Biochemist: How does a helical minibinder grip a site that mixes greasy side chains, an exposed strand backbone and scattered charges? The target is a muconolactone isomerase domain-containing protein from Streptomycetaceae.

Its sequence is: MRMLMTIRLDNDKASQAVSDKRLAEFMQTNLGRLQPEAAYFSTVNGQRGGFVVFDMKEPAQMPSIAEPFFQELGAEVTFTPVMVPEDIGRGLDPGYTPPS

The starting binder is: SKQAKKVKKNKEMFAEYKEELKEDKKKLKKVKDKAKKARLKAQYDWVKEEIEKHEDDPTDDAAVLIVMNHEALKVGLNQ

Structural biologist: It has to cover nonpolar surface while giving partners to the polar groups it takes out of water. The binder's third helix lies across the target's helices and strands, with its first two helices at the edges. All structures and outcomes here are computed rather than measured, with each change in binding reflecting how a structure prediction model rates that variant's interface.

Biochemist: What does the first round, binder Asn69 to Leu in the third helix, do?

Structural biologist: It is predicted to weaken binding sharply. Asn69 rests against target Phe41 and hydrogen-bonds to its backbone. Leucine is similar in size but lacks the amide, which may be why the binder can no longer be placed reliably. The starting design remains the baseline.

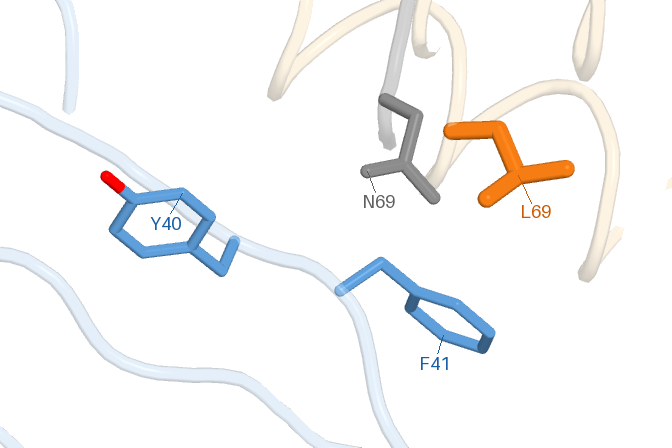
Binder Asn69 to Leu beside target Tyr40 and Phe41, with the old side chain gray, the new one orange and target residues blue. Each close-up shows one of several predicted models, with close polar atoms joined by dashes; some don't hold up in repeat predictions, and the text doesn't count them.

Biochemist: And binder Lys9 to Arg, in the first helix?

Structural biologist: Predicted binding is about the same, so lysine stays. Arginine still touches target Ser19, giving up a hydrogen bond to its backbone while reaching target Lys21. The loss and gain may cancel.

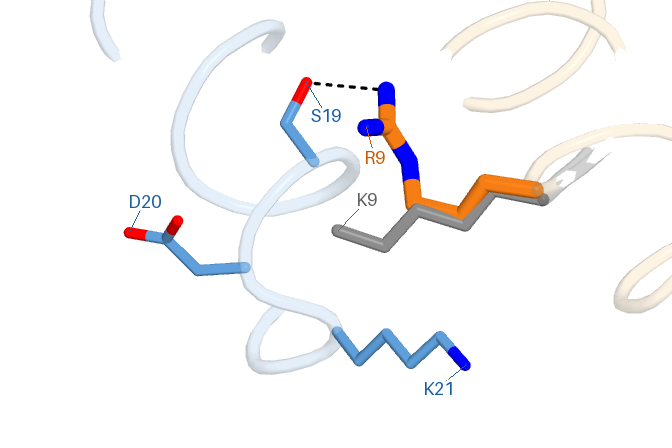
Binder Lys9 to Arg, with target Ser19, Asp20 and Lys21.

Biochemist: Suppose the binder's third helix takes Val64 to Tyr, Val67 to Phe and Glu71 to Arg together?

Structural biologist: That is predicted to weaken binding greatly, and the set is dropped. Both valines nestle against target Val18 and Leu23, while Glu71 lies on target Ala24 and Met27. The variant has no dependable bound arrangement. Crowding by the rings is plausible, but no single mutation can be blamed.

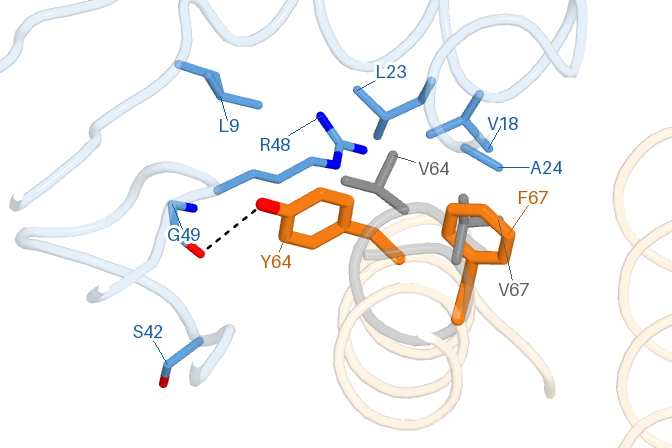
Binder Val64 to Tyr and Val67 to Phe, near target Val18, Leu23, Ala24 and Arg48.

Biochemist: What about binder Val75 to Ile, farther along that helix?

Structural biologist: It is predicted to strengthen binding and joins the baseline. Isoleucine keeps valine's contacts with target Gly32 and Pro36 and extends to Gln28 and Leu31. Binder Glu71 also gains a hydrogen bond to that glutamine. The extra carbon seems to fill spare room while preserving the branched shape.

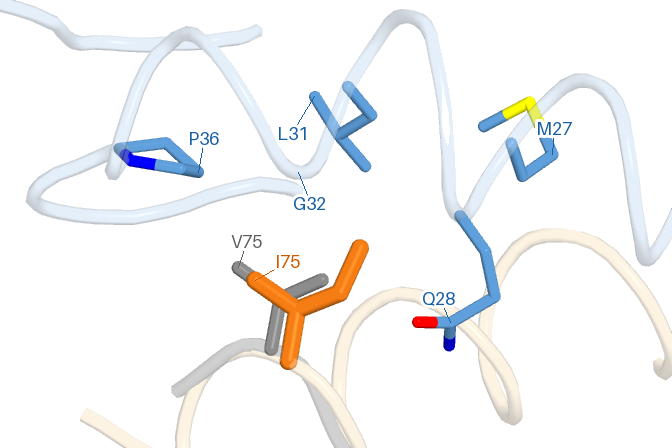
Binder Val75 to Ile among target Gln28, Leu31, Gly32 and Pro36.

Biochemist: How does binder Asp61 to Ser, near the start of that helix, fare?

Structural biologist: The prediction is weaker binding, so aspartate stays. Its carboxylate forms a salt bridge with target Arg48, which the short, neutral serine only grazes. Losing that charge pair is the likely cost, though binder Ala63 and Ile75 also lose some packing.

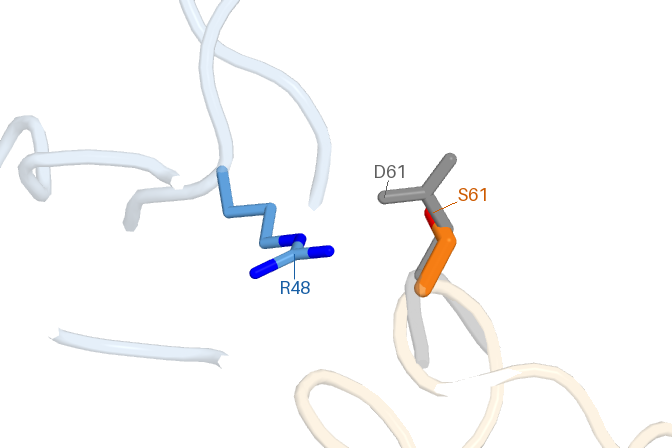
Binder Asp61 to Ser beside target Arg48.

Biochemist: And binder Glu16 to Gln, in the first helix?

Structural biologist: Binding is predicted to be essentially unchanged, and the baseline stands. Glu16 pairs with target Lys21, whereas glutamine finds no lasting partner. This salt bridge apparently matters less than the one to target Arg48, perhaps because water competes well at the interface's edge.

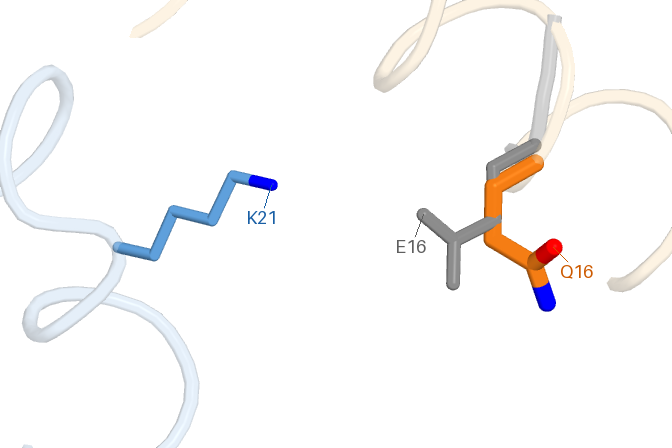
Binder Glu16 to Gln beside target Lys21.

Biochemist: What happens with binder Val67 to Ala, in the middle of the third helix?

Structural biologist: Predicted binding weakens markedly, so valine is retained. It fits against target Val18, Leu23 and Ala24, while alanine scarcely reaches the first two. Binder Val64 also loses contact with that leucine. Removing two methyl groups probably loosens the surrounding hydrophobic patch.

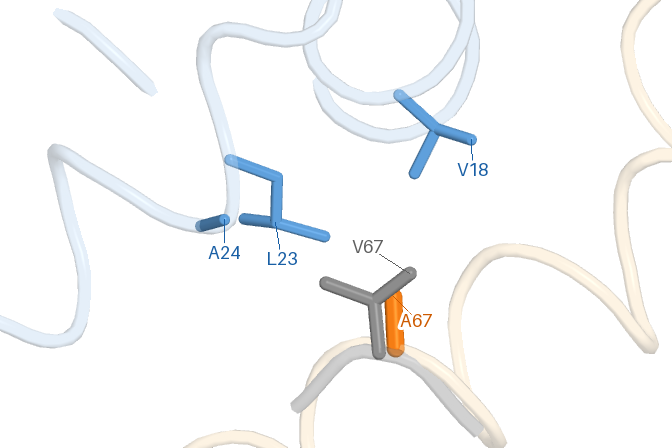
Binder Val67 to Ala, with target Val18, Leu23 and Ala24.

Biochemist: How about binder Asn10 to Tyr, in the first helix?

Structural biologist: This mutation is predicted to strengthen binding and is carried forward. Asparagine has no consistent contact, but tyrosine reaches target Val18 and Ser19, probably covering more surface with its ring. Elsewhere, binder Lys6 and Lys9 gain packing, and binder Asp60 hydrogen-bonds to target Ser15.

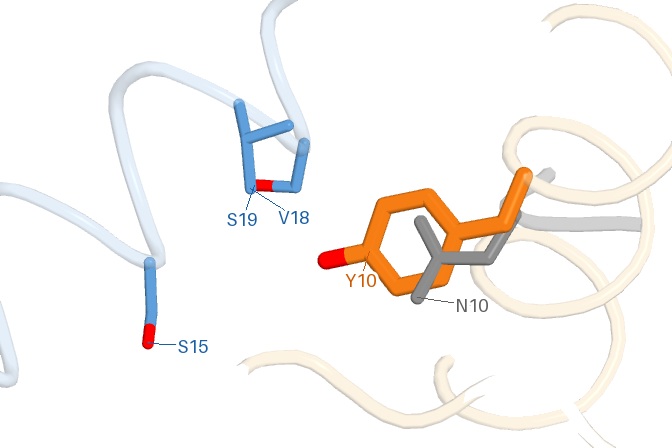
Binder Asn10 to Tyr near target Ser15, Val18 and Ser19.

Biochemist: What comes of combining Leu65 to Arg, Asn69 to Glu and Glu71 to Asp in the binder's third helix?

Structural biologist: Much weaker binding is predicted, and none is kept. In the baseline, Leu65 and Asn69 both lie on target Phe41, and Glu71 hydrogen-bonds to target Gln28. The variant's placement is too uncertain to describe. Putting charges against a phenyl ring could be costly, though this round cannot separate the effects.

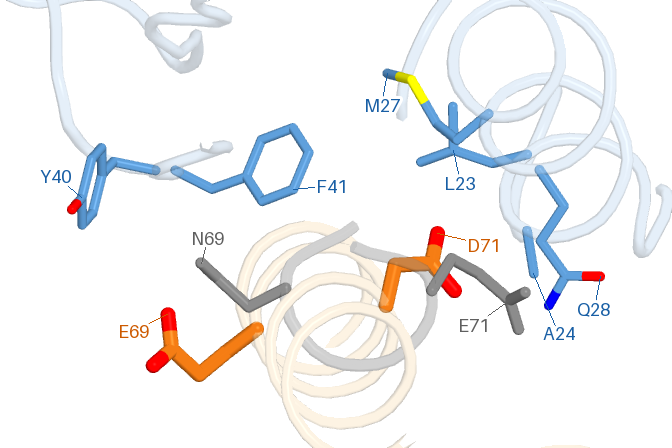
Binder Glu71 to Asp and Asn69 to Glu, with target Met27, Gln28, Tyr40 and Phe41.

Biochemist: And binder Asn69 to Tyr alone?

Structural biologist: It is predicted to weaken binding severely, so asparagine stays. Tyrosine still hydrogen-bonds to the backbone of target Phe41 and adds contact with Tyr40, so the local contacts don't explain it. Binder Lys9 and Tyr10 do lose contacts with target Ser19, hinting that the bulky ring shifts how the binder sits.

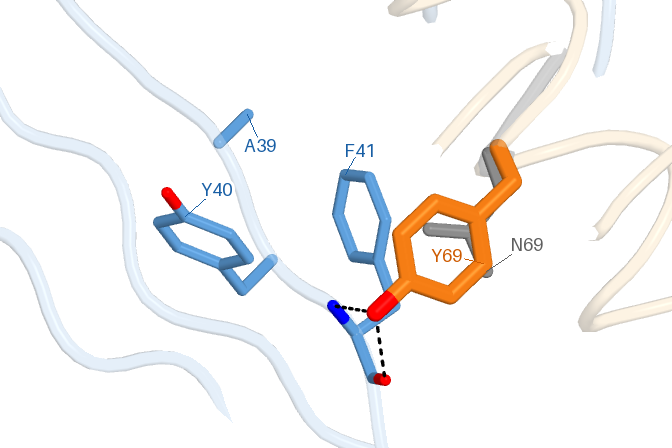
Binder Asn69 to Tyr beside target Ala39, Tyr40 and Phe41.

Biochemist: What if the binder takes Lys9 to Phe, Val67 to Leu and Asn69 to Ile?

Structural biologist: Together they are predicted to weaken binding drastically, and the baseline holds. No trustworthy complex emerges. The new side chains cannot make the hydrogen bonds that Lys9 and Asn69 offer the target backbone, and leucine reshapes the surface facing target Leu23 and Ala24. Losing Asn69 is a suspect, given its single mutations, but is not isolated here.

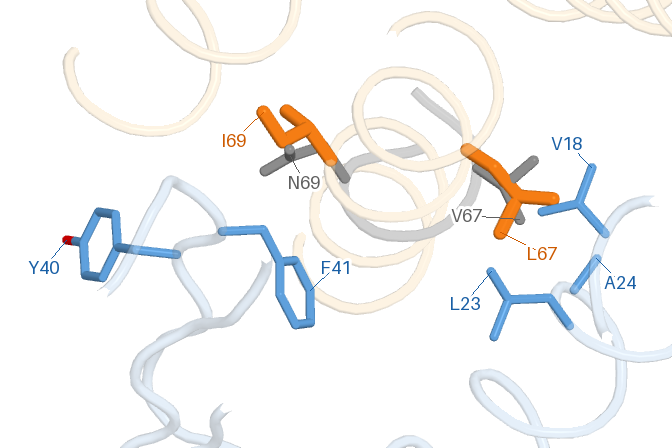
Binder Val67 to Leu and Asn69 to Ile, near target Leu23, Ala24 and Phe41.

Biochemist: Now consider binder Lys9 to Val, with Arg39 to Tyr and His54 to Tyr in the second helix.

Structural biologist: The combination is predicted to strengthen binding, and all three enter the baseline. Arg39 hydrogen-bonds to the backbone of target Glu37; tyrosine instead bonds to that of target Ala39 and lies against Ala38 and Tyr40. A ring with a polar tip plausibly suits this strand. Binder Val9 touches target Ser19 and Lys21 without lysine's hydrogen bond, and binder position 54 has no lasting contact before or after. The credit belongs to the set.

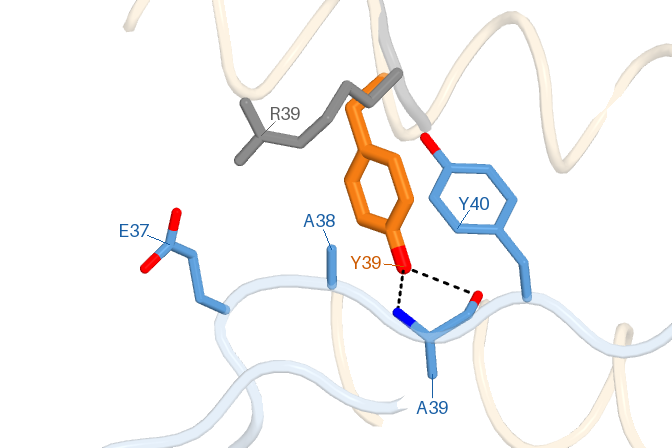
Binder Arg39 to Tyr along target Glu37, Ala38, Ala39 and Tyr40.

Biochemist: What about Leu65 to Tyr, Glu71 to Thr and Ala72 to Trp in the binder's third helix?

Structural biologist: Predicted binding falls steeply, so they are discarded. Tyr65 adds backbone hydrogen bonds to target Ser42 and Thr43, and Trp72 presses on target Ala39 and Phe41, which alanine only brushes. But Thr71 lacks glutamate's hydrogen bonding to target Gln28, and binder Tyr39 and Gln43 lose strand contacts. The added bulk may push the second helix away.

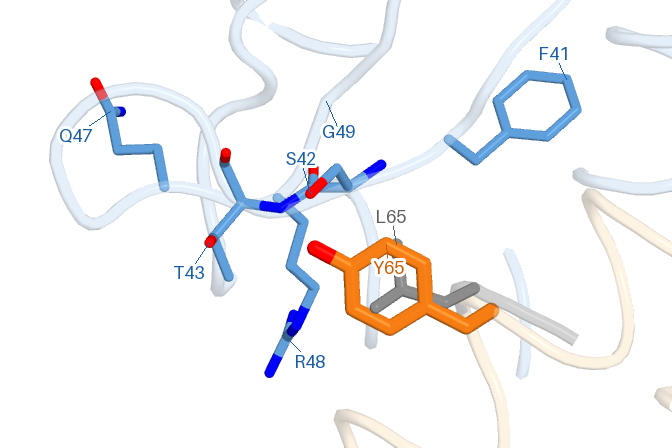
Binder Leu65 to Tyr, with target Phe41, Ser42, Thr43 and Arg48.

Biochemist: And binder Met68 to Gln, at the centre of the third helix?

Structural biologist: That is predicted to weaken binding substantially, and methionine stays. It reaches among target Leu9, Leu23, Met27 and Phe41. Glutamine loses both leucines, and binder Asn69 loses its hydrogen bond to the strand. A polar amide probably gets little in return for shedding water in this greasy pocket.

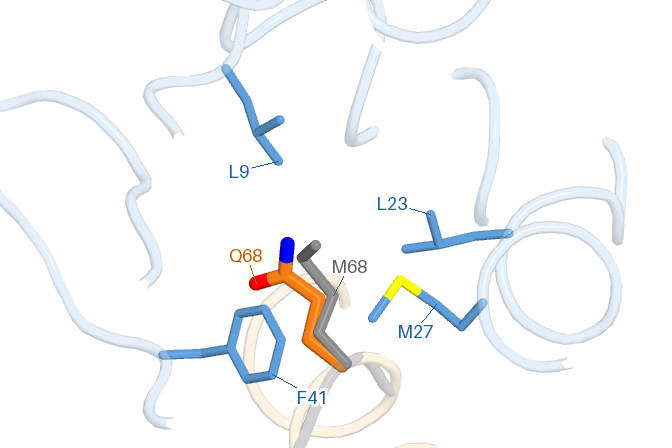
Binder Met68 to Gln among target Leu9, Leu23, Met27 and Phe41.

Biochemist: What does binder Asp60 to Asn do, at the start of that helix?

Structural biologist: It leaves predicted binding about level and is not adopted. Either side chain rests on target Ser15, suggesting the charge is dispensable. Binder Lys6 and Val64 gain contacts with that serine, to no evident benefit.

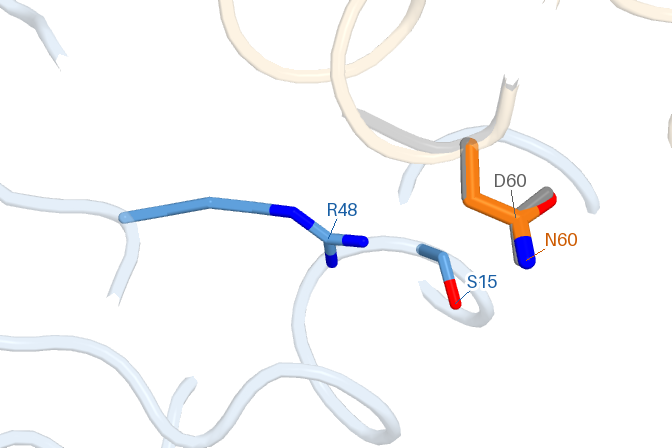
Binder Asp60 to Asn near target Ser15 and Arg48.

Biochemist: How does binder Met68 to Arg come out?

Structural biologist: A large weakening is predicted, so the baseline keeps methionine. The arginine variant cannot be positioned with confidence. It would bring a charge into the target's hydrophobic pocket, which, like the glutamine result, suggests that polar groups are poorly tolerated there.

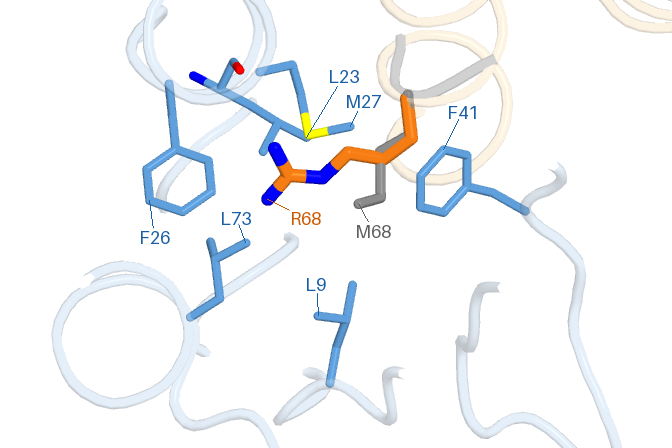
Binder Met68 to Arg, overlaid on the earlier design's pose, with target Leu9, Leu23, Met27 and Phe41.

Biochemist: And binder Val9 to Glu, Tyr10 to Ser and Met68 to Tyr together?

Structural biologist: They are predicted to weaken binding heavily and are left behind. With no reliable complex, the reasons are tentative. Serine may be too short to replace Tyr10 on target Val18, and a rigid ring may not fit methionine's pocket. Glutamate's effect near target Ser19 and Lys21 cannot be separated out.

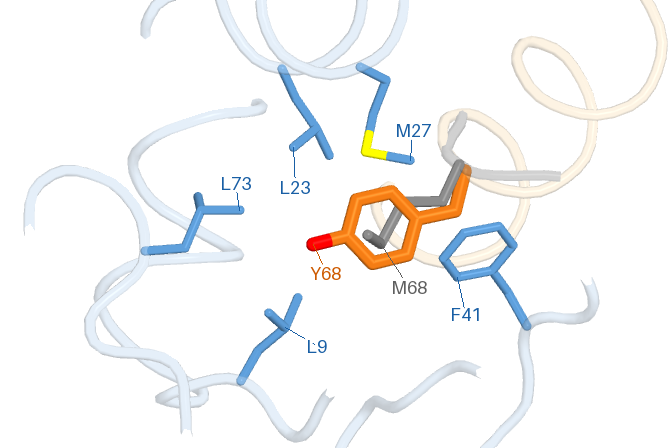
Binder Met68 to Tyr, with target Leu9, Leu23, Met27, Phe41 and Leu73.

Biochemist: What about binder Glu71 to Arg by itself?

Structural biologist: Binding is predicted to weaken, so glutamate remains. Arginine still touches target Met27 and hydrogen-bonds to Gln28, but the contact with target Ala24 and a backbone hydrogen bond with Gln28 disappear. Either its length or its reversed charge could be responsible.

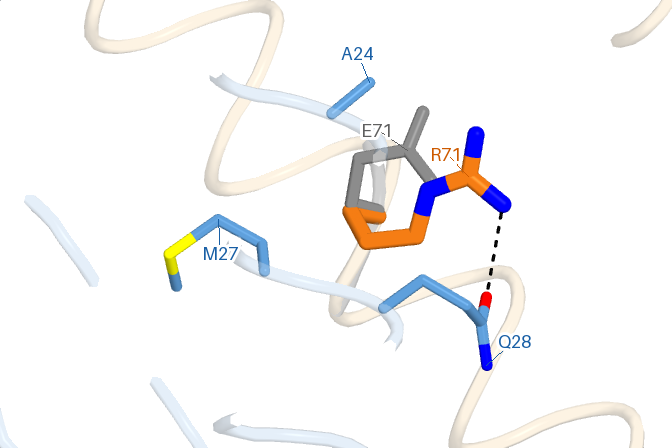
Binder Glu71 to Arg beside target Ala24, Met27 and Gln28.

Biochemist: And binder Lys2 to Glu in the first helix, with Ala35 to Lys and Tyr44 to Phe in the second?

Structural biologist: No appreciable change in binding is predicted, and the baseline stays. None of these positions steadily engages the target before or after, which probably explains their tolerance.

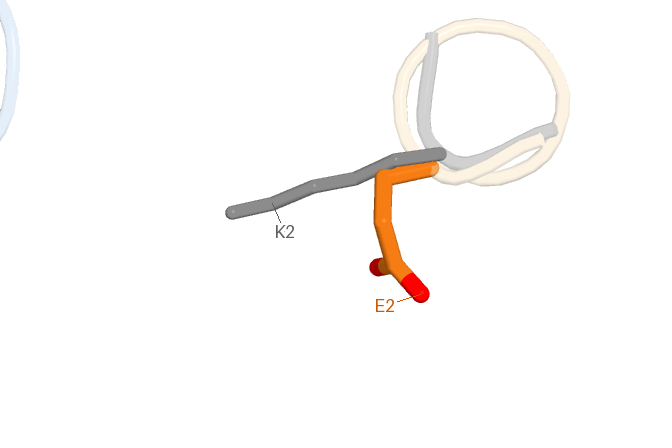
Binder Lys2 to Glu, with no target residue close enough to draw.

Biochemist: Which design is best overall?

Structural biologist: The one carrying Lys9 to Val, Asn10 to Tyr, Arg39 to Tyr, His54 to Tyr and Val75 to Ile. It is predicted to bind far more strongly than the start, with a confidently modelled interface.

Its sequence is: SKQAKKVKVYKEMFAEYKEELKEDKKKLKKVKDKAKKAYLKAQYDWVKEEIEKYEDDPTDDAAVLIVMNHEALKIGLNQ

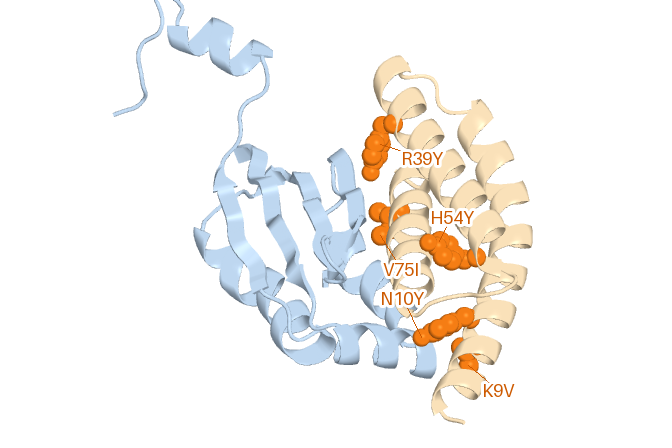
The whole final complex, with the target pale blue, the binder pale orange and side chains that differ from the start as orange spheres.

Biochemist: So what does this target want from a binder?

Structural biologist: The predictions favor a closely fitted nonpolar face on the binder's third helix: flexible Met68 in the pocket, compact Val67 against target Leu23 and Ala24, and Ile75 reaching target Leu31. Binder Val64 and Leu65 complete that face, though neither is varied alone. The favored polar partners are binder Asn69 for the backbone of target Phe41, Asp61 for target Arg48, and Glu71 for target Gln28. At the edges, the predictions favor binder Tyr10 on target Val18 and, as part of a group, binder Tyr39 along the strand.

They argue against making binder position 68 polar or charged, shrinking 67, removing the acid at 61, reversing the charge at 71, or replacing the small amide at 69. Loading the third helix with several large rings is also disfavored, even when it adds local contacts.